# Designing an antibody Fv against ribosomal protein bS20

The target is small ribosomal subunit protein bS20 from Phycisphaerae: MALPNNESTKKRVRQTVRRTALNRWRKLRLKTQTQTFESSLRGDDVGEATTQFRRLCRVLDKMSHTPILHRNTAARRKARMHARLKAMQEAAAA

The starting Fv, with its heavy chain (HC) and light chain (LC) each numbered sequentially: VH: EVKLLESGGGLVKPGGSLKLSCTASGIMFSTAEASWVRQIPEKRLEWVASITKDGNLYYPDSVAGRFTISRDNVRNILYLQMSSLRSEDTALYYCARGSSMDYWGQGTLVTVSS VL: DIVMTQAAFSNPVTLGTSASISCRSTKSVVDSYGDTPFYWYLQKPGQSPQLLIYQGSYRYSGVPNRFSSSGSGTDFTLRISRVEAEDVGVYYCAQSVNNRVTFGGGTKLEIK

The predicted pose of the binder on its target:
């Protein structure tokens, strides 16, 4: 007689746990880089803020290929964050 | 208005020492990278020291062990301590502030001559 | 260290025409974070250097849009459209990969 297929169920649970952990890490990486950029906007070094903006854009693009972020949302966030960087640049010139 | 002003340059004999200062108004040295860059008139620019926001120090091989960058965050002053000076250290010394060196002072002249 | 190479002189240009200044590096100026710590500075006669371009291709605050930088990795070009008399001076490229800064030798822009 065939044994119950408990190994197929256990494998599916393990895959779900790994997938959930990966998506949590992705969200944290995006949150962390967003906070780092926002902190740089409060500083007075436009070069640092530009560096963190470029890093944030790379993270947004990377995450837009994953389930945690739609690419239209990534594009909108990049546009908003670019506008904030531009405002900082203009304030420094004034 | 942001202003950086170097001082402490002058004539010194080979083997001597000199300490340069850079005062800042309108910005703080504690919140960004700061650097010293030197220039022989109408010649290339040469970076000689940097201090990061976190306090890490960087130097080219040409001055390593002879020059020390430091800053006083309370007084908002950047320093360059130079020792074992050589004739090739003769230059106009600028302080610069920011990771992209977006602020520069006017420079202070150091002459190393017998 | 990464060596930055520029020609010492550009061809003299007529006011209102375009100029290009080249800079080459011995290694890629793209760092391990994927950033491009590459810069252009102008030193006008009798003045301190002033920042024009930072982080590869960003124009600094107050720099006219007739200045632009293009290129990648080891080869960069600063373009100046509609050259004005105020653009005379020496143009330096620079990089700061791994917190070790090197400048090019400078390129003098001359007006005919």
């Amino acid at each position: 007689m065939a044994l119950p297929n408990n190994e197929s169920t256990k494998k599916r649970v393990r895959q779900t746990v790994r997938r959930t952990a990966l998506n949590r890490w992705r969200k944290l990486r995006l949150k962390t880089q967003t906070q780092t950029f926002e902190s740089s906007l409060r500083g007075d070094d436009v070069g640092e803020a530009t560096t963190q903006f470029r890093r944030l854009c790379r993270v947004l693009d990377k995450m837009s290929h994953t389930p945690i972020l739609h690419r239209n949302t990534a594009a909108r966030r990049k546009a908003r964050m670019h506008a904030r960087l531009k405002a900082m640049q203009e304030a420094a010139a004034a | 208005e942001v202003k950086l002003l170097e001082s402490g340059g002058g004539l010194v004999k080979p083997g001597g020492s000199l300490k340069l200062s850079c005062t800042a108004s309108g910005i703080m040295f504690s919140t960004a990278e700061a650097s010293w860059v030197r220039q022989i008139p109408e010649k290339r620019l040469e970076w000689v020291a940097s201090i990061t926001k976190d306090g890490n120090l960087y130097y080219p091989d040409s001055v390593a062990g002879r020059f020390t960058i430091s800053r006083d965050n309370v007084r908002n002053i950047l320093y360059l301590q130079m020792s074992s000076l050589r004739s090739e250290d003769t230059a106009l010394y600028y302080c610069a502030r920011g990771s992209s060196m977006d602020y520069w002072g006017q420079g202070t002249l150091v002459t190393v001559s017998s | 260290d990464i060596v930055m190479t520029q020609a010492a002189f550009s061809n003299p240009v007529t006011l209102g025409t375009s100029a290009s200044i080249s800079c080459r590096s011995t290694k890629s100026v793209v760092d391990s974070y994927g950033d491009t710590p590459f810069y252009w500075y102008l030193q006008k006669p009798g003045q301190s250097p002033q920042l024009l371009i930072y982080q590869g291709s960003y124009r600094y605050s107050g720099v006219p849009n007739r200045f632009s930088s293009s290129g990648s990795g080891t080869d960069f070009t600063l373009r100046i459209s509609r050259v004005e008399a105020e653009d005379v001076g020496v143009y330096y490229c620079a990089q700061s990969v791994n917190n070790r800064v090197t400048f090019g030798g400078g390129t003098k822009l001359e007006i005919k």

All structures and binding effects here are computed, not measured.

## Step 1: LC G56S

With LC G56S introduced, the predicted affinity for the target holds steady. The glycine, in CDR-L2, makes no lasting contact, and serine only grazes target R54, apparently too lightly to matter. The starting design remains the reference, the best design so far.

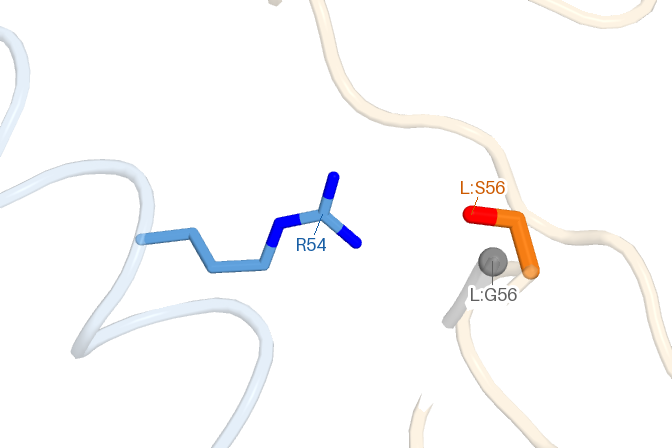
LC G56S beside target R54, with the old side chain in gray, the new one in orange and target residues in blue. Each close-up shows one of several predicted models, with close polar atoms joined by dashes; some don't hold up in repeat predictions, and the text doesn't count them.

## Step 2: LC Y33I and S61V

With LC Y33I and S61V, predicted binding is about the same. In CDR-L1, isoleucine keeps the backbone hydrogen bond to target R58 but gives up the tyrosine's packing on target R55. In CDR-L2, valine replaces serine's hydrogen bond to the target Q89 backbone with packing on that residue, and still rests on target A93. Losses and gains may cancel, and neither swap is kept.

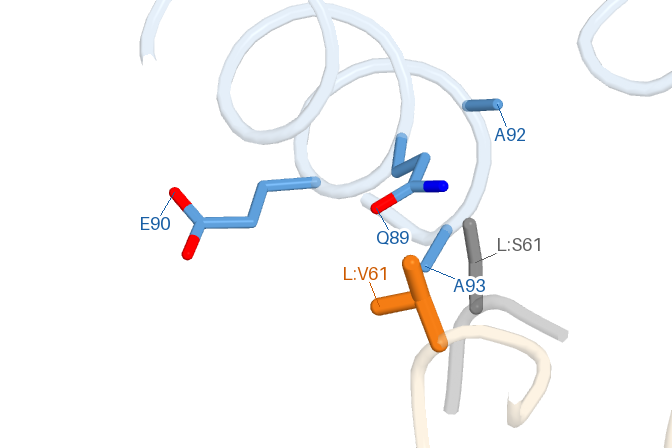
LC S61V with target Q89, E90, A92 and A93.

## Step 3: HC M28S

HC M28S is predicted to bind about as well as the reference. Methionine and serine both just brush target D44 from CDR-H1, so the longer side chain seems to contribute little. The reference stands.

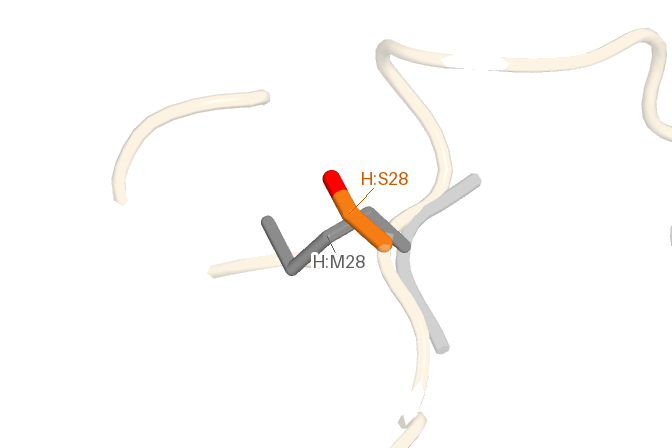
HC M28S, with no target residue near enough to be drawn.

## Step 4: HC A32Y and LC Y58R

With HC A32Y and LC Y58R introduced, the predicted affinity falls sharply. In the reference, HC A32 packs against target D45, and LC Y58 lies on target T50 and R54. The variant cannot be placed reliably, so its contacts are unknown. A tyrosine might crowd the alanine's site, and an arginine might repel target R54, but the two effects cannot be separated. Both swaps are dropped.

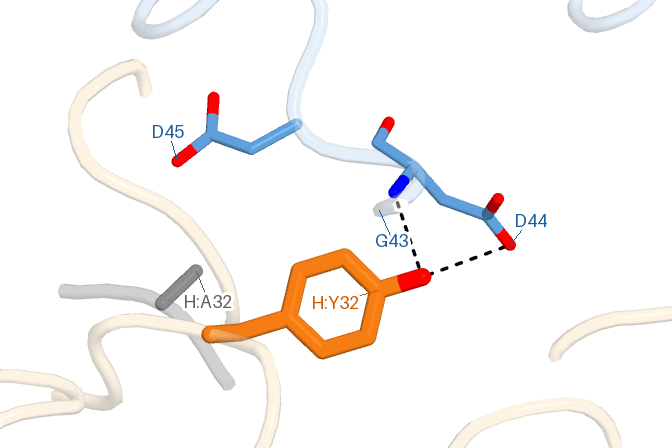
HC A32Y near target G43, D44 and D45.

## Step 5: LC G34Y

With LC G34Y, predicted binding weakens. The glycine's backbone hydrogen-bonds to target R58, whereas tyrosine loses that bond and only skims the arginine. Glycine allows backbone shapes that other residues resist, and CDR-L1 may need one here. The glycine stays.

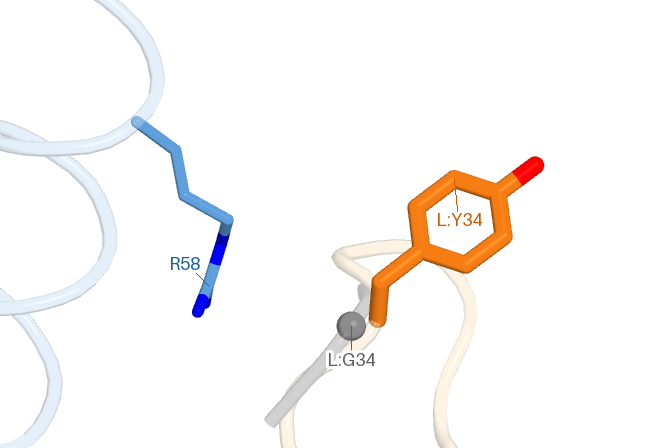
LC G34Y beside target R58.

## Step 6: HC T31Y, LC Y33E and LC G34W

The design with HC T31Y, LC Y33E and LC G34W is predicted to bind far worse than the reference. The swaps alter HC T31, which hydrogen-bonds to target D44, and both LC residues whose backbones bond to target R58. They also remove the ring that packs on target R55. No dependable pose emerges. A bulky residue at LC 34 is suspect after step 5, but no single swap can be blamed, and none is kept.

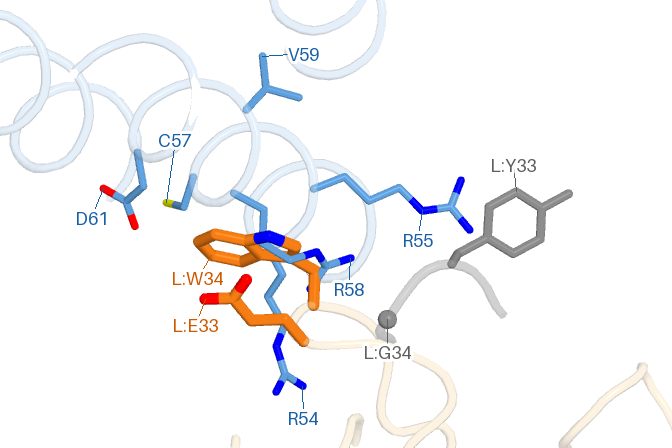
LC G34W and Y33E laid onto the earlier design's pose, with target R54, R55, C57, R58, V59 and D61.

## Step 7: HC T31V and LC G34Y

With HC T31V and LC G34Y introduced, the predicted affinity drops steeply, and the pose is again uncertain. LC G34Y alone costs less, so HC T31V appears to add to the damage. Valine resembles threonine in shape but puts a methyl in place of the hydroxyl that bonds to target D44, perhaps a poor neighbor for a carboxylate. The reference is unchanged.

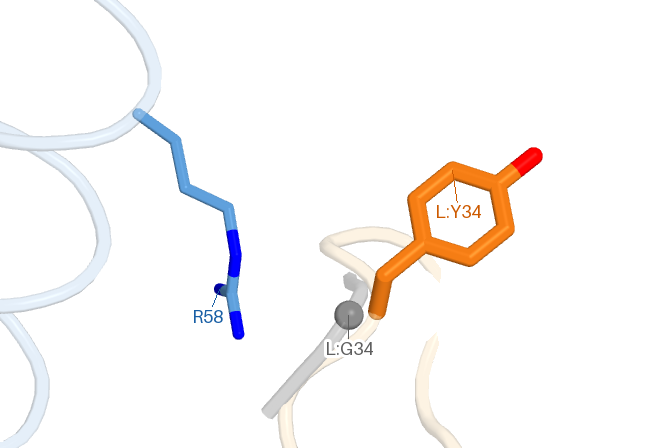
LC G34Y next to target R58.

## Step 8: HC T31K, HC E33P and LC S57D

With HC T31K, HC E33P and LC S57D, predicted binding improves. LC S57 has no steady contact, but aspartate there forms a salt bridge with target R54. HC E33 likewise has none, and its replacement, proline, lightly touches target D45. HC K31 gives up the threonine's hydrogen bond and only brushes target D44, so that bond is evidently dispensable in this combination. In CDR-H3, HC R97 loses its bond to the target D44 backbone, and HC D102 comes close to the like-charged target D45.

Charge matching is a plausible explanation: the HC becomes more positive near an acidic loop, and the LC more negative near an arginine. No swap is tested alone, and all three enter the new reference.

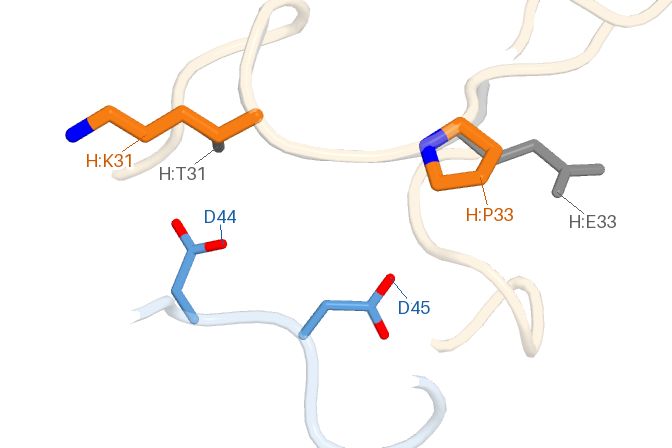
HC T31K and E33P with target D44 and D45.

## Step 9: LC Y54G

LC Y54G is predicted to bind better than the reference. This framework tyrosine packs on target V46, G47 and T50 and hydrogen-bonds to target T50 and Q89, while glycine makes no steady contact.

The explanation probably lies with the rest of the interface. LC Y58 leaves target R54 and now packs on target T50, F53, H82, L85 and Q89, with a hydrogen bond to H82. HC K31 settles on target D44, HC D102 packs on target V46, and HC R97 regains its backbone partner. Hydrogen bonds from LC Y33 to target R58 and from LC S61 to the target Q89 backbone are lost. The large ring may have been obstructing a better overall fit despite its own contacts. LC G54 is carried forward.

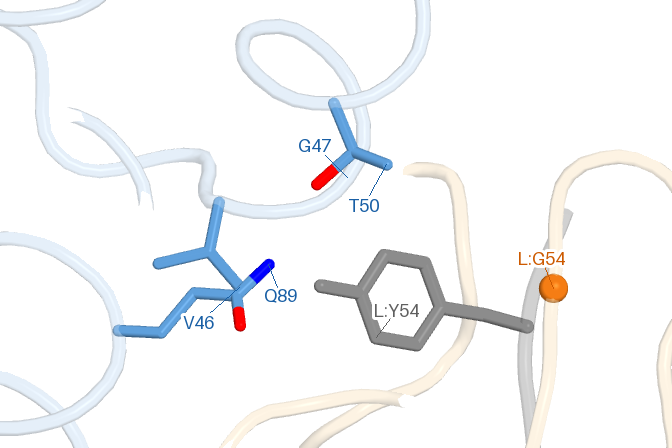
LC Y54G with target V46, G47, T50 and Q89.

## Step 10: HC P33H, HC S100N and LC Y58S

With HC P33H, HC S100N and LC Y58S introduced, the predicted affinity falls. Both HC positions go from glancing to firmer contact: histidine makes a backbone hydrogen bond to target D45, and asparagine packs on target G47. However, LC S58 exchanges the tyrosine's broad packing for a hydrogen bond to target R54. LC Y33 recovers its bond to target R58, but HC D102 leaves target V46 and LC Y60 leaves target T50. The missing ring is a likely cause, though not isolated here, and the swaps are discarded.

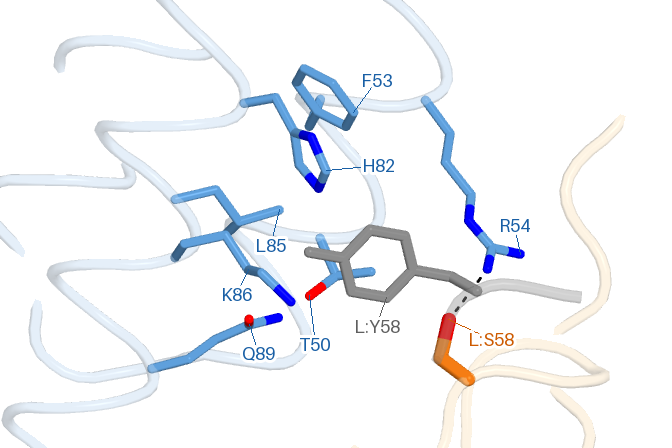
LC Y58S among target T50, F53, R54, H82, L85, K86 and Q89.

## Step 11: LC Y58D

With LC Y58D, predicted binding weakens. Aspartate still packs on target T50 and gains a salt bridge to target R54, but loses target F53, H82, L85 and Q89. HC contacts with target D44, V46 and A92 also slip. This single swap suggests that covering the partly hydrophobic patch is worth more than another charge pair with R54, which LC D57 already engages in the reference. The tyrosine stays.

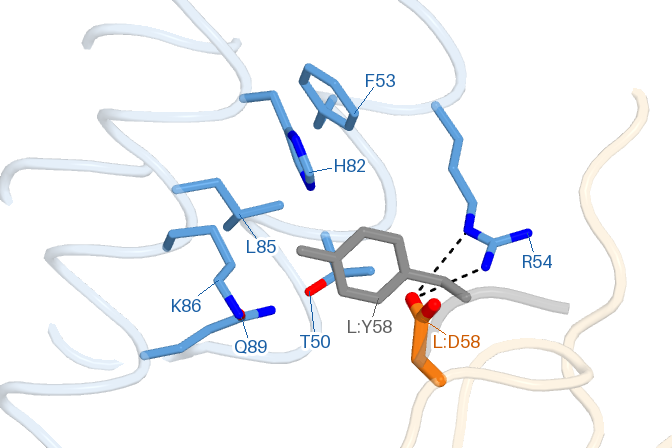
LC Y58D among target T50, F53, R54, H82, L85, K86 and Q89.

## Step 12: HC A32I, HC S99L and LC Y60R

The design with HC A32I, HC S99L and LC Y60R is predicted to bind much worse than the reference. Isoleucine extends the alanine's packing from target D45 to D44. Leucine packs on target G47 and keeps the backbone bond to target D45, but lacks the hydroxyl for serine's bonds to D45 and the target E48 backbone. Arginine loses the tyrosine's packing on target T50 and Q89 and finds no steady partner.

Elsewhere, HC K53 gains a salt bridge to target E48, and the bond to target R58 shifts from LC G34 to LC Y33. Lost hydrogen bonds and lost aromatic packing could both contribute to the decline. None of the swaps is kept.

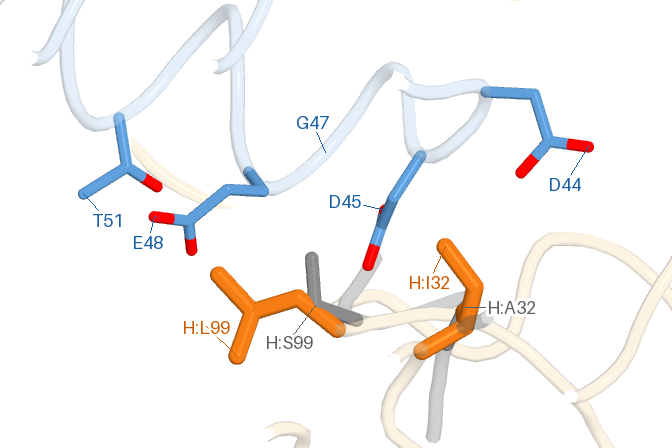
HC S99L and A32I with target D44, D45, G47, E48 and T51.

## Step 13: LC Y33I and S61V

With LC Y33I and S61V introduced into the current reference, the predicted affinity rises. Isoleucine only grazes target R55 and R58, where tyrosine packs on R55. Valine keeps serine's packing on target Q89 and the bond its own backbone makes to that residue, and adds packing on target E90.

The same pair is neutral in step 2. Since step 9, serine's bond to the target Q89 backbone is already gone, so valine may now add contact at less cost, although either swap could be responsible. Both join the reference.

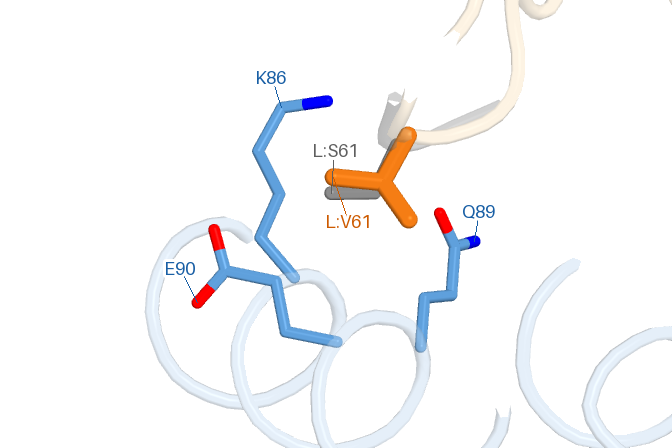
LC S61V with target K86, Q89 and E90.

## Step 14: LC D35K

With LC D35K, predicted binding weakens greatly. The CDR-L1 aspartate packs on target R55 and forms salt bridges with both R55 and R58. Lysine instead pairs with target E48, and the binder adopts a different pose. Reversing the charge probably turns an anchor into a source of repulsion, which the new salt bridge does not offset. The aspartate stays.

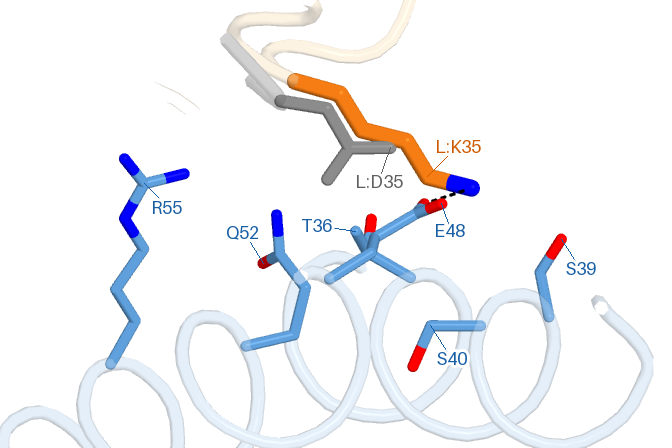
LC D35K, with the old binder laid onto the new pose, near target T36, S39, S40, E48, Q52 and R55.

## Step 15: HC M28S

HC M28S is predicted to bind about as well as the reference. As in step 3, either side chain makes only marginal contact with target D44, suggesting a peripheral position. The swap is not kept.

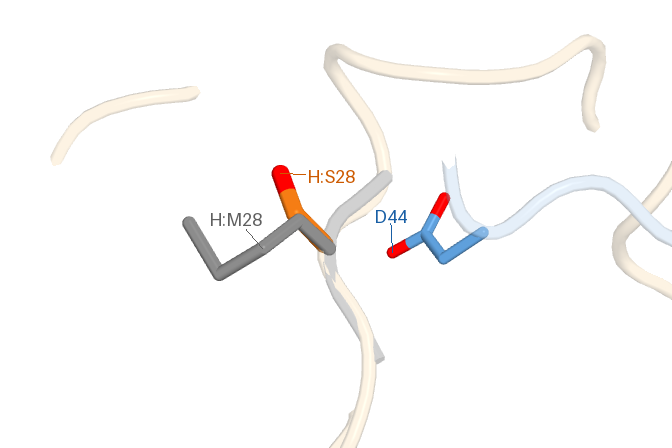
HC M28S near target D44.

## The final design

The best design overall comes from step 13 and carries HC T31K and E33P with LC Y33I, Y54G, S57D and S61V. It is predicted to bind far better than the start, with a confidently modelled interface.

Its sequence is: VH: EVKLLESGGGLVKPGGSLKLSCTASGIMFSKAPASWVRQIPEKRLEWVASITKDGNLYYPDSVAGRFTISRDNVRNILYLQMSSLRSEDTALYYCARGSSMDYWGQGTLVTVSS VL: DIVMTQAAFSNPVTLGTSASISCRSTKSVVDSIGDTPFYWYLQKPGQSPQLLIGQGDYRYVGVPNRFSSSGSGTDFTLRISRVEAEDVGVYYCAQSVNNRVTFGGGTKLEIK

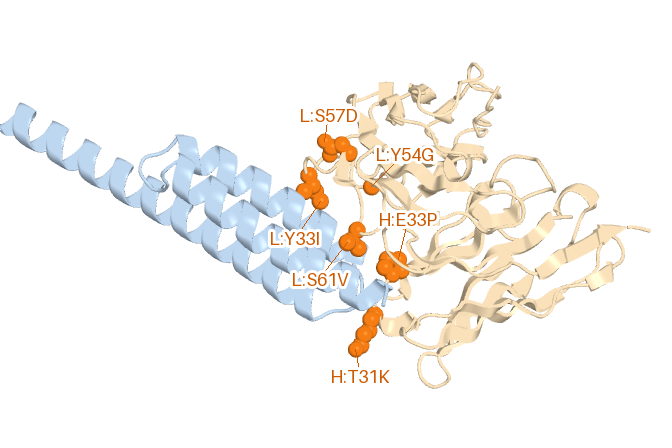
The final complex, with the target in pale blue, the binder in pale orange and side chains that differ from the start as orange spheres.

## What this target wants from a binder

The predictions favor acidic side chains facing the target's arginines: LC D35 for R55 and R58, and probably LC D57 for R54. At the target's acidic D44–D45 loop, they favor basic and small polar partners. HC R97 supplies the salt bridge and HC S99 the hydrogen bonds, while HC K31 and A32 pack alongside.

On the target's helices, the predictions favor a tyrosine at LC 58 covering T50, F53, H82 and L85. LC Y60 and V61 pack around target Q89, and LC Q55, never varied, hydrogen-bonds to target G47, T51 and R54. Glycine is preferred to tyrosine at LC 54, apparently to make room, and at LC 34, where the backbone bonds to target R58.

The predictions argue against a positive charge at LC 35, bulk at LC 34, and trading the LC 58 ring for a small polar group. Larger hydrophobic residues at HC 32 and 99 are also suspect, though they are tested only alongside other swaps.